# Designing an antibody Fv against a Myxococcota TonB C-terminal domain-containing protein

Target sequence: MNGRLEPALIQKIVRANFDGMRKCYEAGLARNARLEGRVATRFVIEQDGTVSDAVPVSDPAVGSTGPGDVPLPDAEVTACVAARLKMLRFPEPNGGIVRVVYPIVFHPGN

Starting Fv, numbered sequentially along each chain: VH: EVQLVQSGAEVKKPGASVKVSCKASGYTSTNYKMYWVRQAPGQGLEWIGEISFDVGLANFNEKFKSRATLTVDTSTSTAYLELSSLRSEDTAVYYCARSHKGDYWGQGTLVTVSS VL: DIQMTQSPSSLSASVGDRVTITCKASQNIEVFLAWFQQKPGKAPKGLIYSASKLHSGVPSRFSGSGSGTDFTLTISSLQPEDFATYYCQQYLSTPFTFGQGTKVEIK

In silico complex, binder last:
Amino acid sequence: MNGRLEPALIQKIVRANFDGMRKCYEAGLARNARLEGRVATRFVIEQDGTVSDAVPVSDPAVGSTGPGDVPLPDAEVTACVAARLKMLRFPEPNGGIVRVVYPIVFHPGN
Amino acid sequence: EVQLVQSGAEVKKPGASVKVSCKASGYTSTNYKMYWVRQAPGQGLEWIGEISFDVGLANFNEKFKSRATLTVDTSTSTAYLELSSLRSEDTAVYYCARSHKGDYWGQGTLVTVSS
Amino acid sequence: DIQMTQSPSSLSASVGDRVTITCKASQNIEVFLAWFQQKPGKAPKGLIYSASKLHSGVPSRFSGSGSGTDFTLTISSLQPEDFATYYCQQYLSTPFTFGQGTKVEIK
């Protein structure tokens, strides 16, 4: 059953909790100081607002934010981001579950 | 039905460590978070941190980050809080709680830090 | 960190009174606010989540309202068992901070 949540609300909650995802990327920078790219994660917001099935998206076309962004080449970062997204809680969706693909683009420093 | 049962009271000297356990019963899934709250005598509630049972990742109140360790043992459905370098101001009742909504709480564990 | 400020810090009331406690967040927390009741020597008990939703078994005289930064807990007709300390907590983002508490005492 397809539920509904405002996309802007999903974005606000992810952004309000971005520190955990940023720490995943910072650990990746310690391994490769030039690490950058897109981390796209597929997850499900359950009827109770919990997150399930949070997995990295491997298809480079899925979750693209525009020409020139490329998948981030560090599986530890992508798994860490998925785990952090799975820890989030959302308001209960209207009418069912919500399936999300959420892209995050990381760039070093400035 | 979820129940949270905590380990017994502890008396510690300054500089020591304490490890408080919180055993959950009634879990049918590992997709839950356990968070820890403390309350010094006559004071309010202070959030320490949280840990996810299924992914094992934690978030901390920055105040405790250098001294607190959160772990889980999924085989026994038990969460642990370890607090090191204890000071007298760490004297408090320590609670575990499940869910960000706070619907299940342990009975509390008194930790007393005195010379 | 998001700071939560409750008012008043304490109040005296009689059985049957309407009691209102407020909680203000330092930034927009949407509806990610919970209210707890704590009696001396006991663990806190959840009353309200999502600002206005009652936990199972909580009497209907308790209600919560608000969104964003300003929230209210109301007890419509205070009962003897309601003399306790009440806490709000935001749970939008970690650390999930509590208000300082409001002690409700018998007049």

All structures and shifts in binding here are computed, not measured.

## Heavy-chain D54S + light-chain V31I

Heavy-chain Asp54 forms a salt bridge with the target's Lys86, while light-chain Val31 has no steady contact. The predicted interface for D54S + V31I is far worse than the starting design's, which remains the baseline. The mutant cannot be placed on the target with confidence, so the cause is unclear.

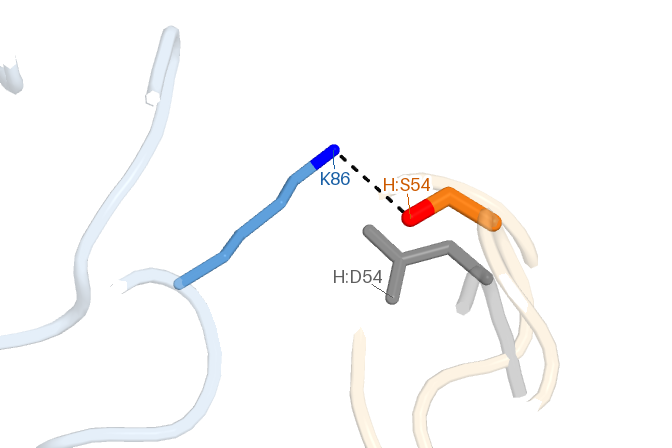
Heavy-chain D54S near target Lys86, with the old side chain gray, the new one orange and target residues blue. These views use one predicted model apiece and draw its polar contacts as dashes; only those that persist from model to model count as bonds in the text.

## Heavy-chain K33N + light-chain E30D + F96Y

Heavy-chain Lys33 hydrogen-bonds to the target's Met87 backbone but sits against the similarly charged Arg89. Light-chain Glu30 rests on target Leu9 and Lys12, and Phe96 has no regular partner.

My read on the prediction: probably a loss in affinity, so the baseline stays. Asn33 keeps the backbone bond and adds one to Arg89, Asp30 pairs with Lys12 but leaves Leu9, and Tyr96 finds nothing. Lost packing, including heavy-chain Val55 on Met87, may offset the polar gains.

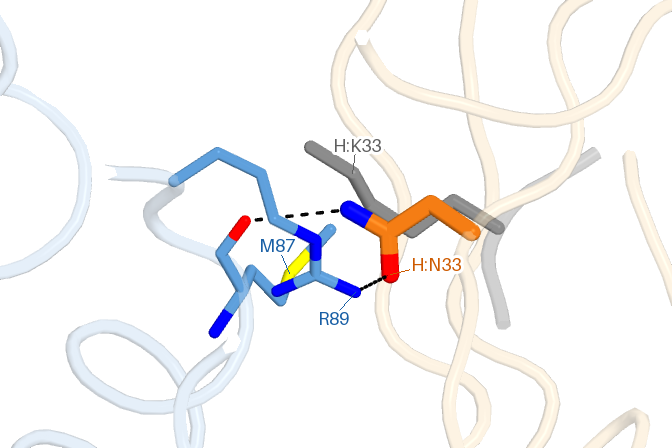
Heavy-chain K33N with target Met87 and Arg89.

## Heavy-chain K33N + D54S + V55T

Lys33 and Asp54 face the target's Arg89 and Lys86, while Val55 lies against its helical Ala83 and Met87. This mutant shows a computed gain in affinity and becomes the baseline.

Asn33 again bonds to Met87 and Arg89, Ser54 only grazes Lys86, and Thr55 keeps Ala83 as heavy-chain Glu50 picks up Met87. Relieving the repulsion from Arg89 plausibly helps, though no change is isolated. The Lys86 salt bridge looks dispensable.

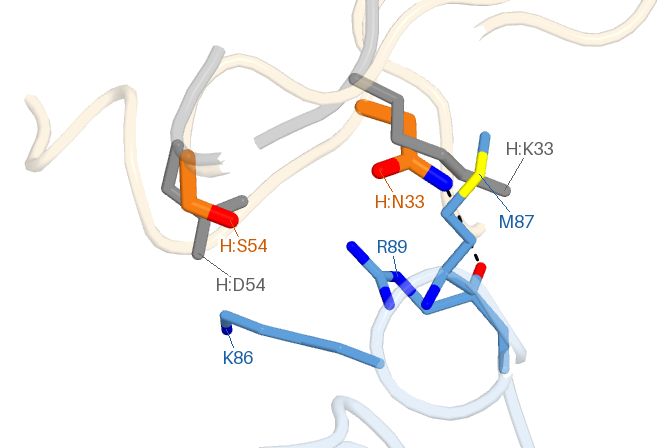
Heavy-chain K33N + D54S with target Lys86, Met87 and Arg89.

## Heavy-chain K101R + light-chain F32W

Heavy-chain Lys101 pairs with target Glu92, and light-chain Phe32 sits on target Ile13 and Pro91. The modelled interface is far worse, and the baseline holds.

Arg101 preserves the salt bridge, while Trp32 adds Leu9 and a bond to the Arg89 backbone. Heavy-chain Asn31 loses its backbone bond to Arg89. The indole may be too bulky, despite touching more.

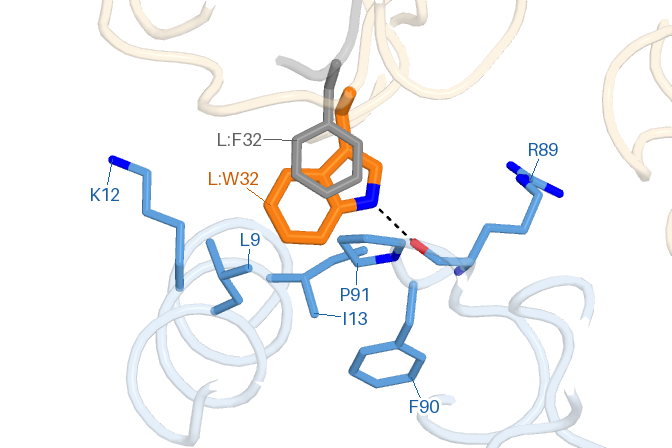
Light-chain F32W among target Leu9, Ile13, Arg89 and Pro91.

## Heavy-chain A58M + light-chain N28D + L92I

Heavy-chain Ala58 bonds through its backbone to target Arg84. Light-chain Asn28 brushes target Lys12, and Leu92 covers Ile13 and Ala16 while its backbone bonds to Asn17.

I read this as a predicted loss, so nothing carries forward. Both backbone bonds survive and Asp28 gains a salt bridge to Lys12, but Ile92 misses Ile13. Branching nearer the backbone may fit this helix less well.

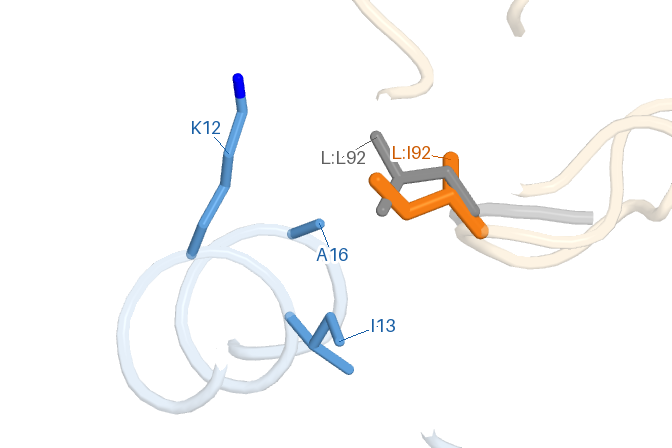
Light-chain L92I with target Lys12, Ile13 and Ala16.

## Heavy-chain Y32K + light-chain Y49N + L92F

Heavy-chain Tyr32 bonds to target Asp48 and leans on Thr50. Light-chain Tyr49 skims target Glu92, and Leu92 covers Ile13 and Ala16. Computed affinity falls, leaving the baseline in place.

Lys32 drops the Asp48 bond, Asn49 remains peripheral, and Phe92 loses Ile13. That last loss echoes the isoleucine mutant, suggesting leucine's shape matters.

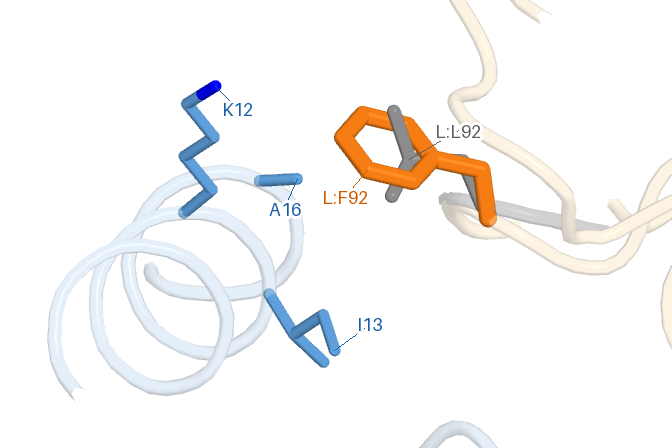
Light-chain L92F with target Lys12, Ile13 and Ala16.

## Heavy-chain T55V + A58P + H100N

Thr55 touches target Ala83, and Ala58 bonds to Arg84. His100, in CDR-H3, bonds to the target's Asp48 backbone and contacts Thr50 and Arg89. The predicted interface is worse than the baseline's, so these are dropped.

Val55 and Pro58 preserve the old contacts, but Asn100 keeps only Thr50. Losing the ring's packing may cost more than a new salt bridge from heavy-chain Glu50 to Arg89 returns.

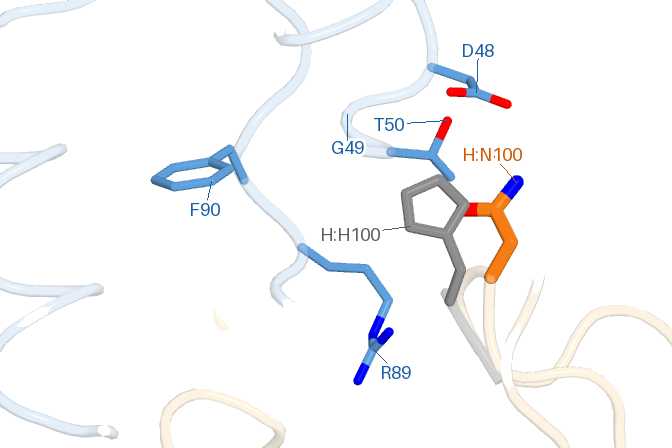
Heavy-chain H100N with target Asp48, Thr50 and Arg89.

## Heavy-chain N33E + S54E + K101Y

Asn33 bonds to target Met87 and Arg89, Ser54 grazes Lys86, and Lys101 pairs with Glu92. My read is a large predicted loss, with the baseline unchanged.

No reliable bound structure emerges. Tyrosine cannot replace the Glu92 salt bridge, and placing acids near basic residues evidently guarantees nothing, but I can't single out a cause.

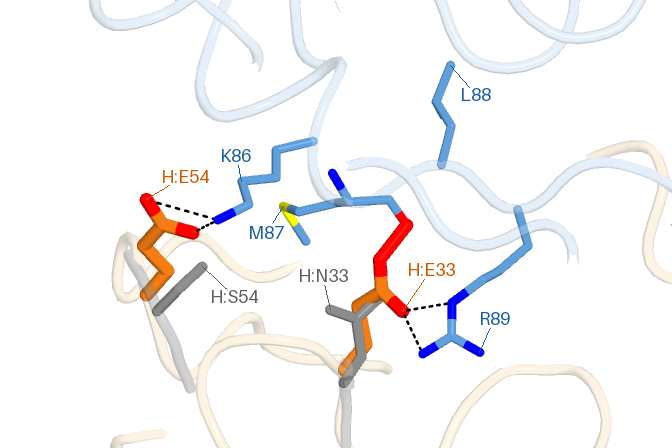
Heavy-chain N33E + S54E near target Lys86, Met87 and Arg89.

## Heavy-chain T55F + N59Y + light-chain F32L

Heavy-chain Thr55 touches target Ala83, Asn59 hydrogen-bonds to Arg84, and light-chain Phe32 rests on Ile13 and Pro91. Modelled affinity drops, and the baseline stands.

Phe55 adds Lys86, Tyr59 trades its bond for packing on Arg84 and Met87, and Leu32 adds Phe90. The binder shifts, and heavy-chain Asn31 and Asn33 lose their bonds to Arg89 and Met87, respectively. The new CDR-H2 aromatics may be pushing it aside.

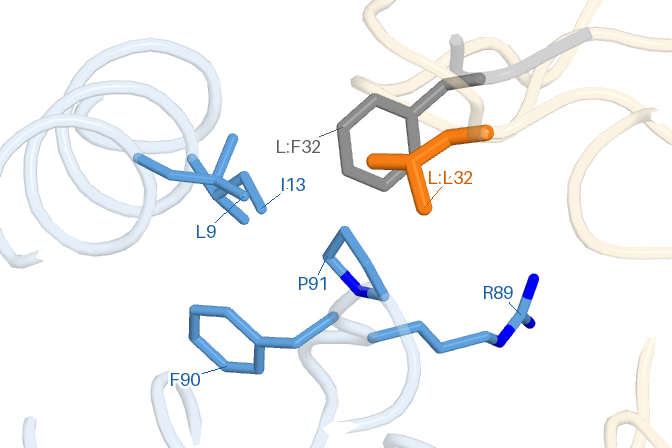
Light-chain F32L with target Ile13, Phe90 and Pro91.

## Heavy-chain S54R + light-chain N28D + S93Q

Heavy-chain Ser54 and light-chain Asn28 lightly touch target Lys86 and Lys12, respectively, while light-chain Ser93 sits on Ala16. The computed interface is far worse, so the baseline is kept.

Asp28 pairs with Lys12 and Gln93 bonds to the Ala16 backbone, but Arg54 puts a positive charge against Lys86. That repulsion is my main suspect.

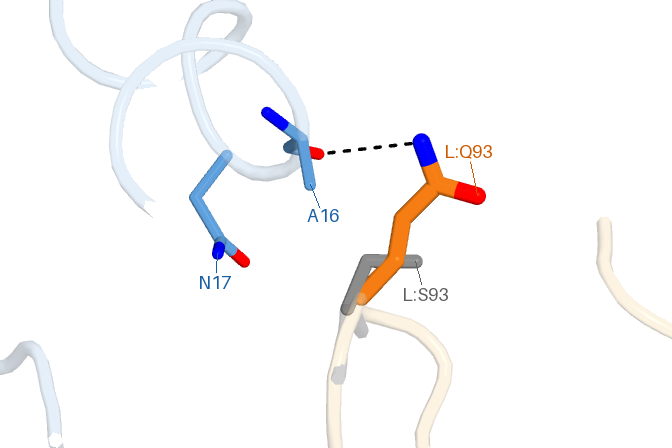
Light-chain S93Q with target Ala16 and Asn17.

## Heavy-chain N33A + light-chain F32L + S93A

Heavy-chain Asn33 bonds to target Met87 and Arg89. Light-chain Phe32 contacts Ile13 and Pro91, and Ser93 contacts Ala16. Here I read a predicted gain, and all three changes enter the baseline.

Ala33 gives up its bonds, Leu32 adds Phe90, and Ala93 stays on Ala16. Heavy-chain Ser99 now bonds to Arg89, while the light-chain Asn28 and Thr94 backbones bond to Lys12 and Asn17. Smaller side chains may let the loops settle closer.

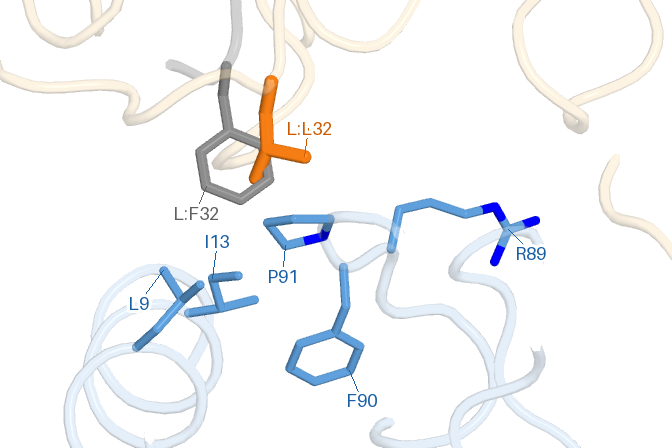
Light-chain F32L with target Ile13, Phe90 and Pro91.

## Heavy-chain E50I + S99R + light-chain Y91V

Heavy-chain Glu50 lies on target Met87, Ser99 bonds to Arg89, and light-chain Tyr91 just reaches Arg89. Computed affinity falls sharply, and the baseline stays.

The mutant has no dependable placement, leaving no contacts to interpret. Removing an acid and adding an arginine near Arg89 could be electrostatically unfavorable.

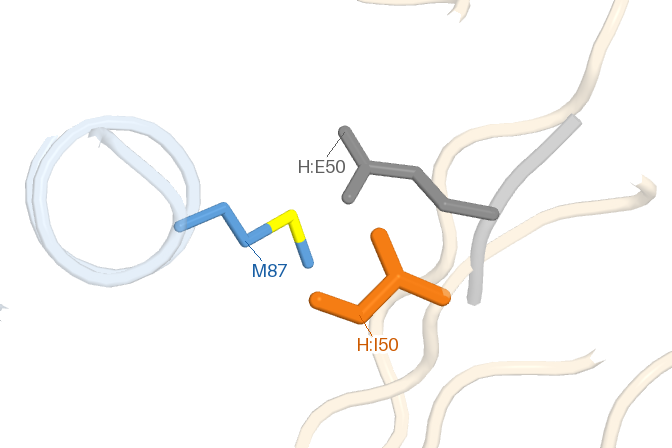
Heavy-chain E50I near target Met87.

## Heavy-chain L57F + light-chain L32F + S50G

Heavy-chain Leu57 packs against target Ala83 and Arg84. Light-chain Leu32 covers Ile13, Phe90 and Pro91, while Ser50 has no steady partner. The predicted interface is far worse than the baseline's, and none is kept.

Phe57 adds Cys80, Phe32 touches what leucine did, and Gly50 makes no contact. Light-chain Asn28 loses its backbone bond to Lys12, so the larger rings may hold the loops away.

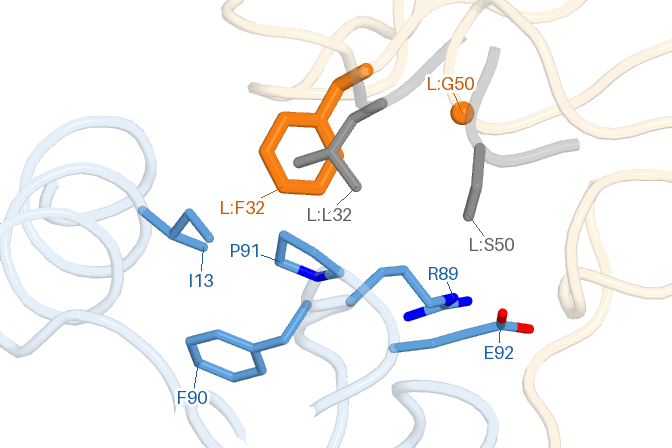
Light-chain L32F + S50G near target Ile13, Phe90, Pro91 and Glu92.

## Heavy-chain Y32S + light-chain E30D

Heavy-chain Tyr32 has no steady contact in this baseline. Light-chain Glu30 touches target Leu9 and forms a salt bridge with Lys12. My read is a modelled gain, making this the new baseline.

Ser32 also makes no contact, while Asp30 touches Leu9 and Pro91 without the salt bridge. Several heavy-chain contacts vanish, including Ser99's bond to Arg89. The contacts don't explain the gain, and E30D also appeared in a probable loss earlier.

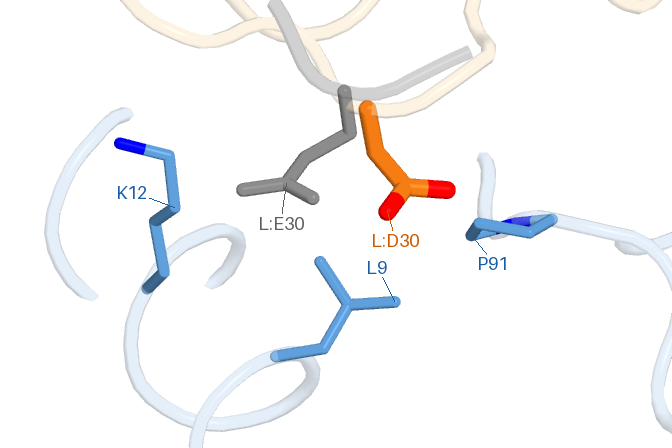
Light-chain E30D with target Leu9, Lys12 and Pro91.

## Heavy-chain N31Q + light-chain L32F

Heavy-chain Asn31 now hydrogen-bonds to target Lys86, and light-chain Leu32 sits on Phe90 and Pro91. The mutant shows a large computed loss, so the baseline holds.

Gln31 loses Lys86 and only brushes Val51. Phe32 adds Ile13, but light-chain Asn28 again loses its backbone bond to Lys12, bonding through its side chain instead. Either extra length or extra bulk could be responsible.

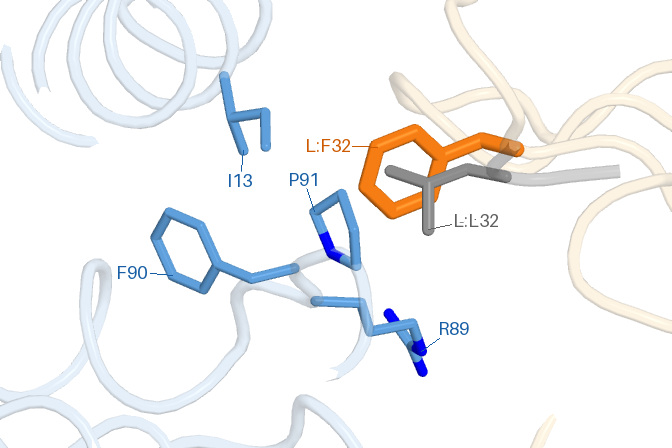
Light-chain L32F with target Ile13, Phe90 and Pro91.

## Light-chain L32W + Y49F

Leu32 rests on target Phe90 and Pro91, and the framework residue Tyr49 skims Glu92. The modelled interface is far worse, and neither change is kept.

Trp32 reaches Leu9, Ile13, Pro91 and the Arg89 backbone but leaves Phe90. Phe49 packs against Glu92 as light-chain Lys53 stops doing so. Tryptophan has again accompanied a large predicted loss, which suggests crowding.

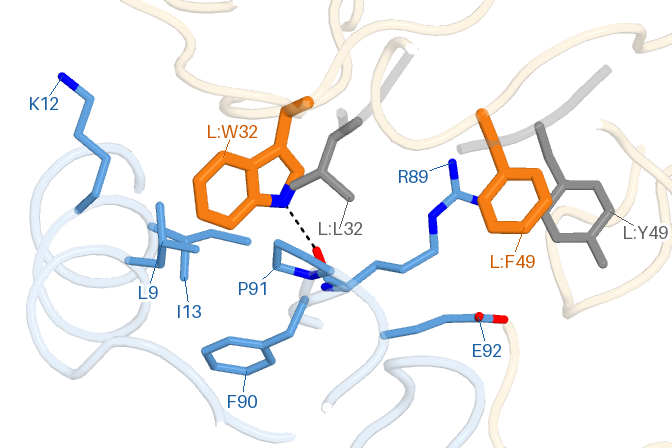
Light-chain L32W + Y49F with target Leu9, Ile13, Arg89, Pro91 and Glu92.

## Heavy-chain N31Y + L57Q + N59L

Asn31 bonds to target Lys86, Leu57 covers Ala83 and Arg84, and Asn59 bonds to Arg84. I read a large predicted loss, leaving the baseline as it is.

Tyr31 moves to target Ser52, Gln57 keeps Ala83 and bonds to Arg84, and Leu59 packs on Arg84 and Met87. Swapping the polar and nonpolar roles at 57 and 59 may suit this helix poorly, and the Lys86 bond is gone too.

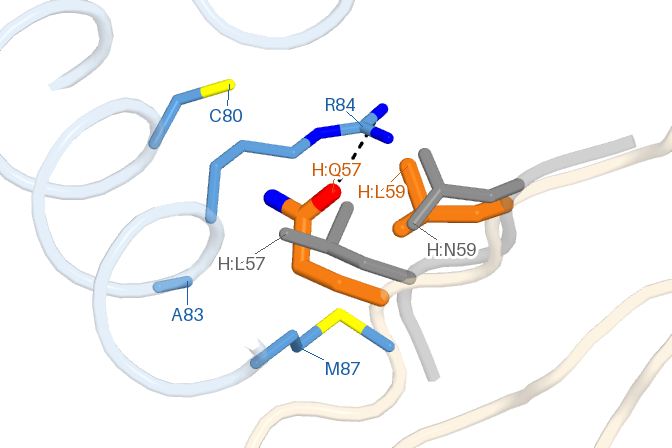
Heavy-chain L57Q + N59L with target Ala83, Arg84 and Met87.

## What this target wants from a binder

The best design carries heavy-chain Y32S + K33A + D54S + V55T and light-chain E30D + F32L + S93A. Its predicted binding is far better than the start's, with a confidently modelled interface.

Final Fv: VH: EVQLVQSGAEVKKPGASVKVSCKASGYTSTNSAMYWVRQAPGQGLEWIGEISFSTGLANFNEKFKSRATLTVDTSTSTAYLELSSLRSEDTAVYYCARSHKGDYWGQGTLVTVSS VL: DIQMTQSPSSLSASVGDRVTITCKASQNIDVLLAWFQQKPGKAPKGLIYSASKLHSGVPSRFSGSGSGTDFTLTISSLQPEDFATYYCQQYLATPFTFGQGTKVEIK

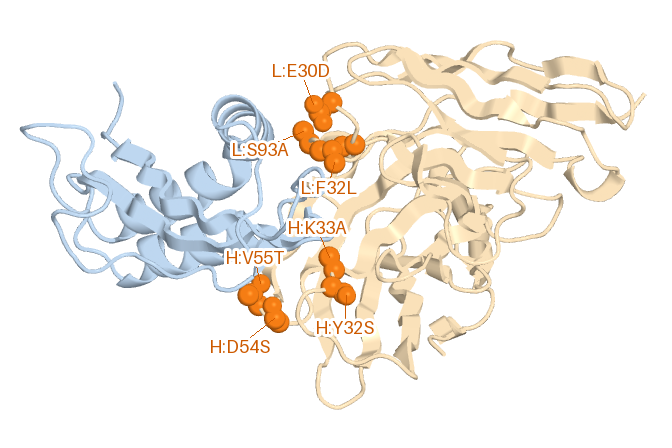
The final complex, with the target pale blue, the binder pale orange and side chains that differ from the start as orange spheres.

Since changes came in groups, individual preferences are inferences. On the light chain, the predictions favor leucine at 32 against target Phe90 and Pro91, leucine at 92 against Ile13, and a small residue at 93 against Ala16. Backbone bonds from 28, 92 and 94 hold Lys12 and Asn17, while Lys53 pairs with Glu92.

On the heavy chain, they favor Leu57 on target Ala83 and Arg84, with Asn59 and the backbone of 58 bonding to Arg84. Glu50 covers Met87, Asn31 bonds to Lys86, and small, neutral residues suit 33, 54 and 55.

The predictions argue against positive charges facing Lys86 or Arg89, and against aromatics at light-chain 32 or added to CDR-H2. Extra contacts, even salt bridges to Lys12, often accompany predicted losses, so this target seems to reward compact fit more than reach.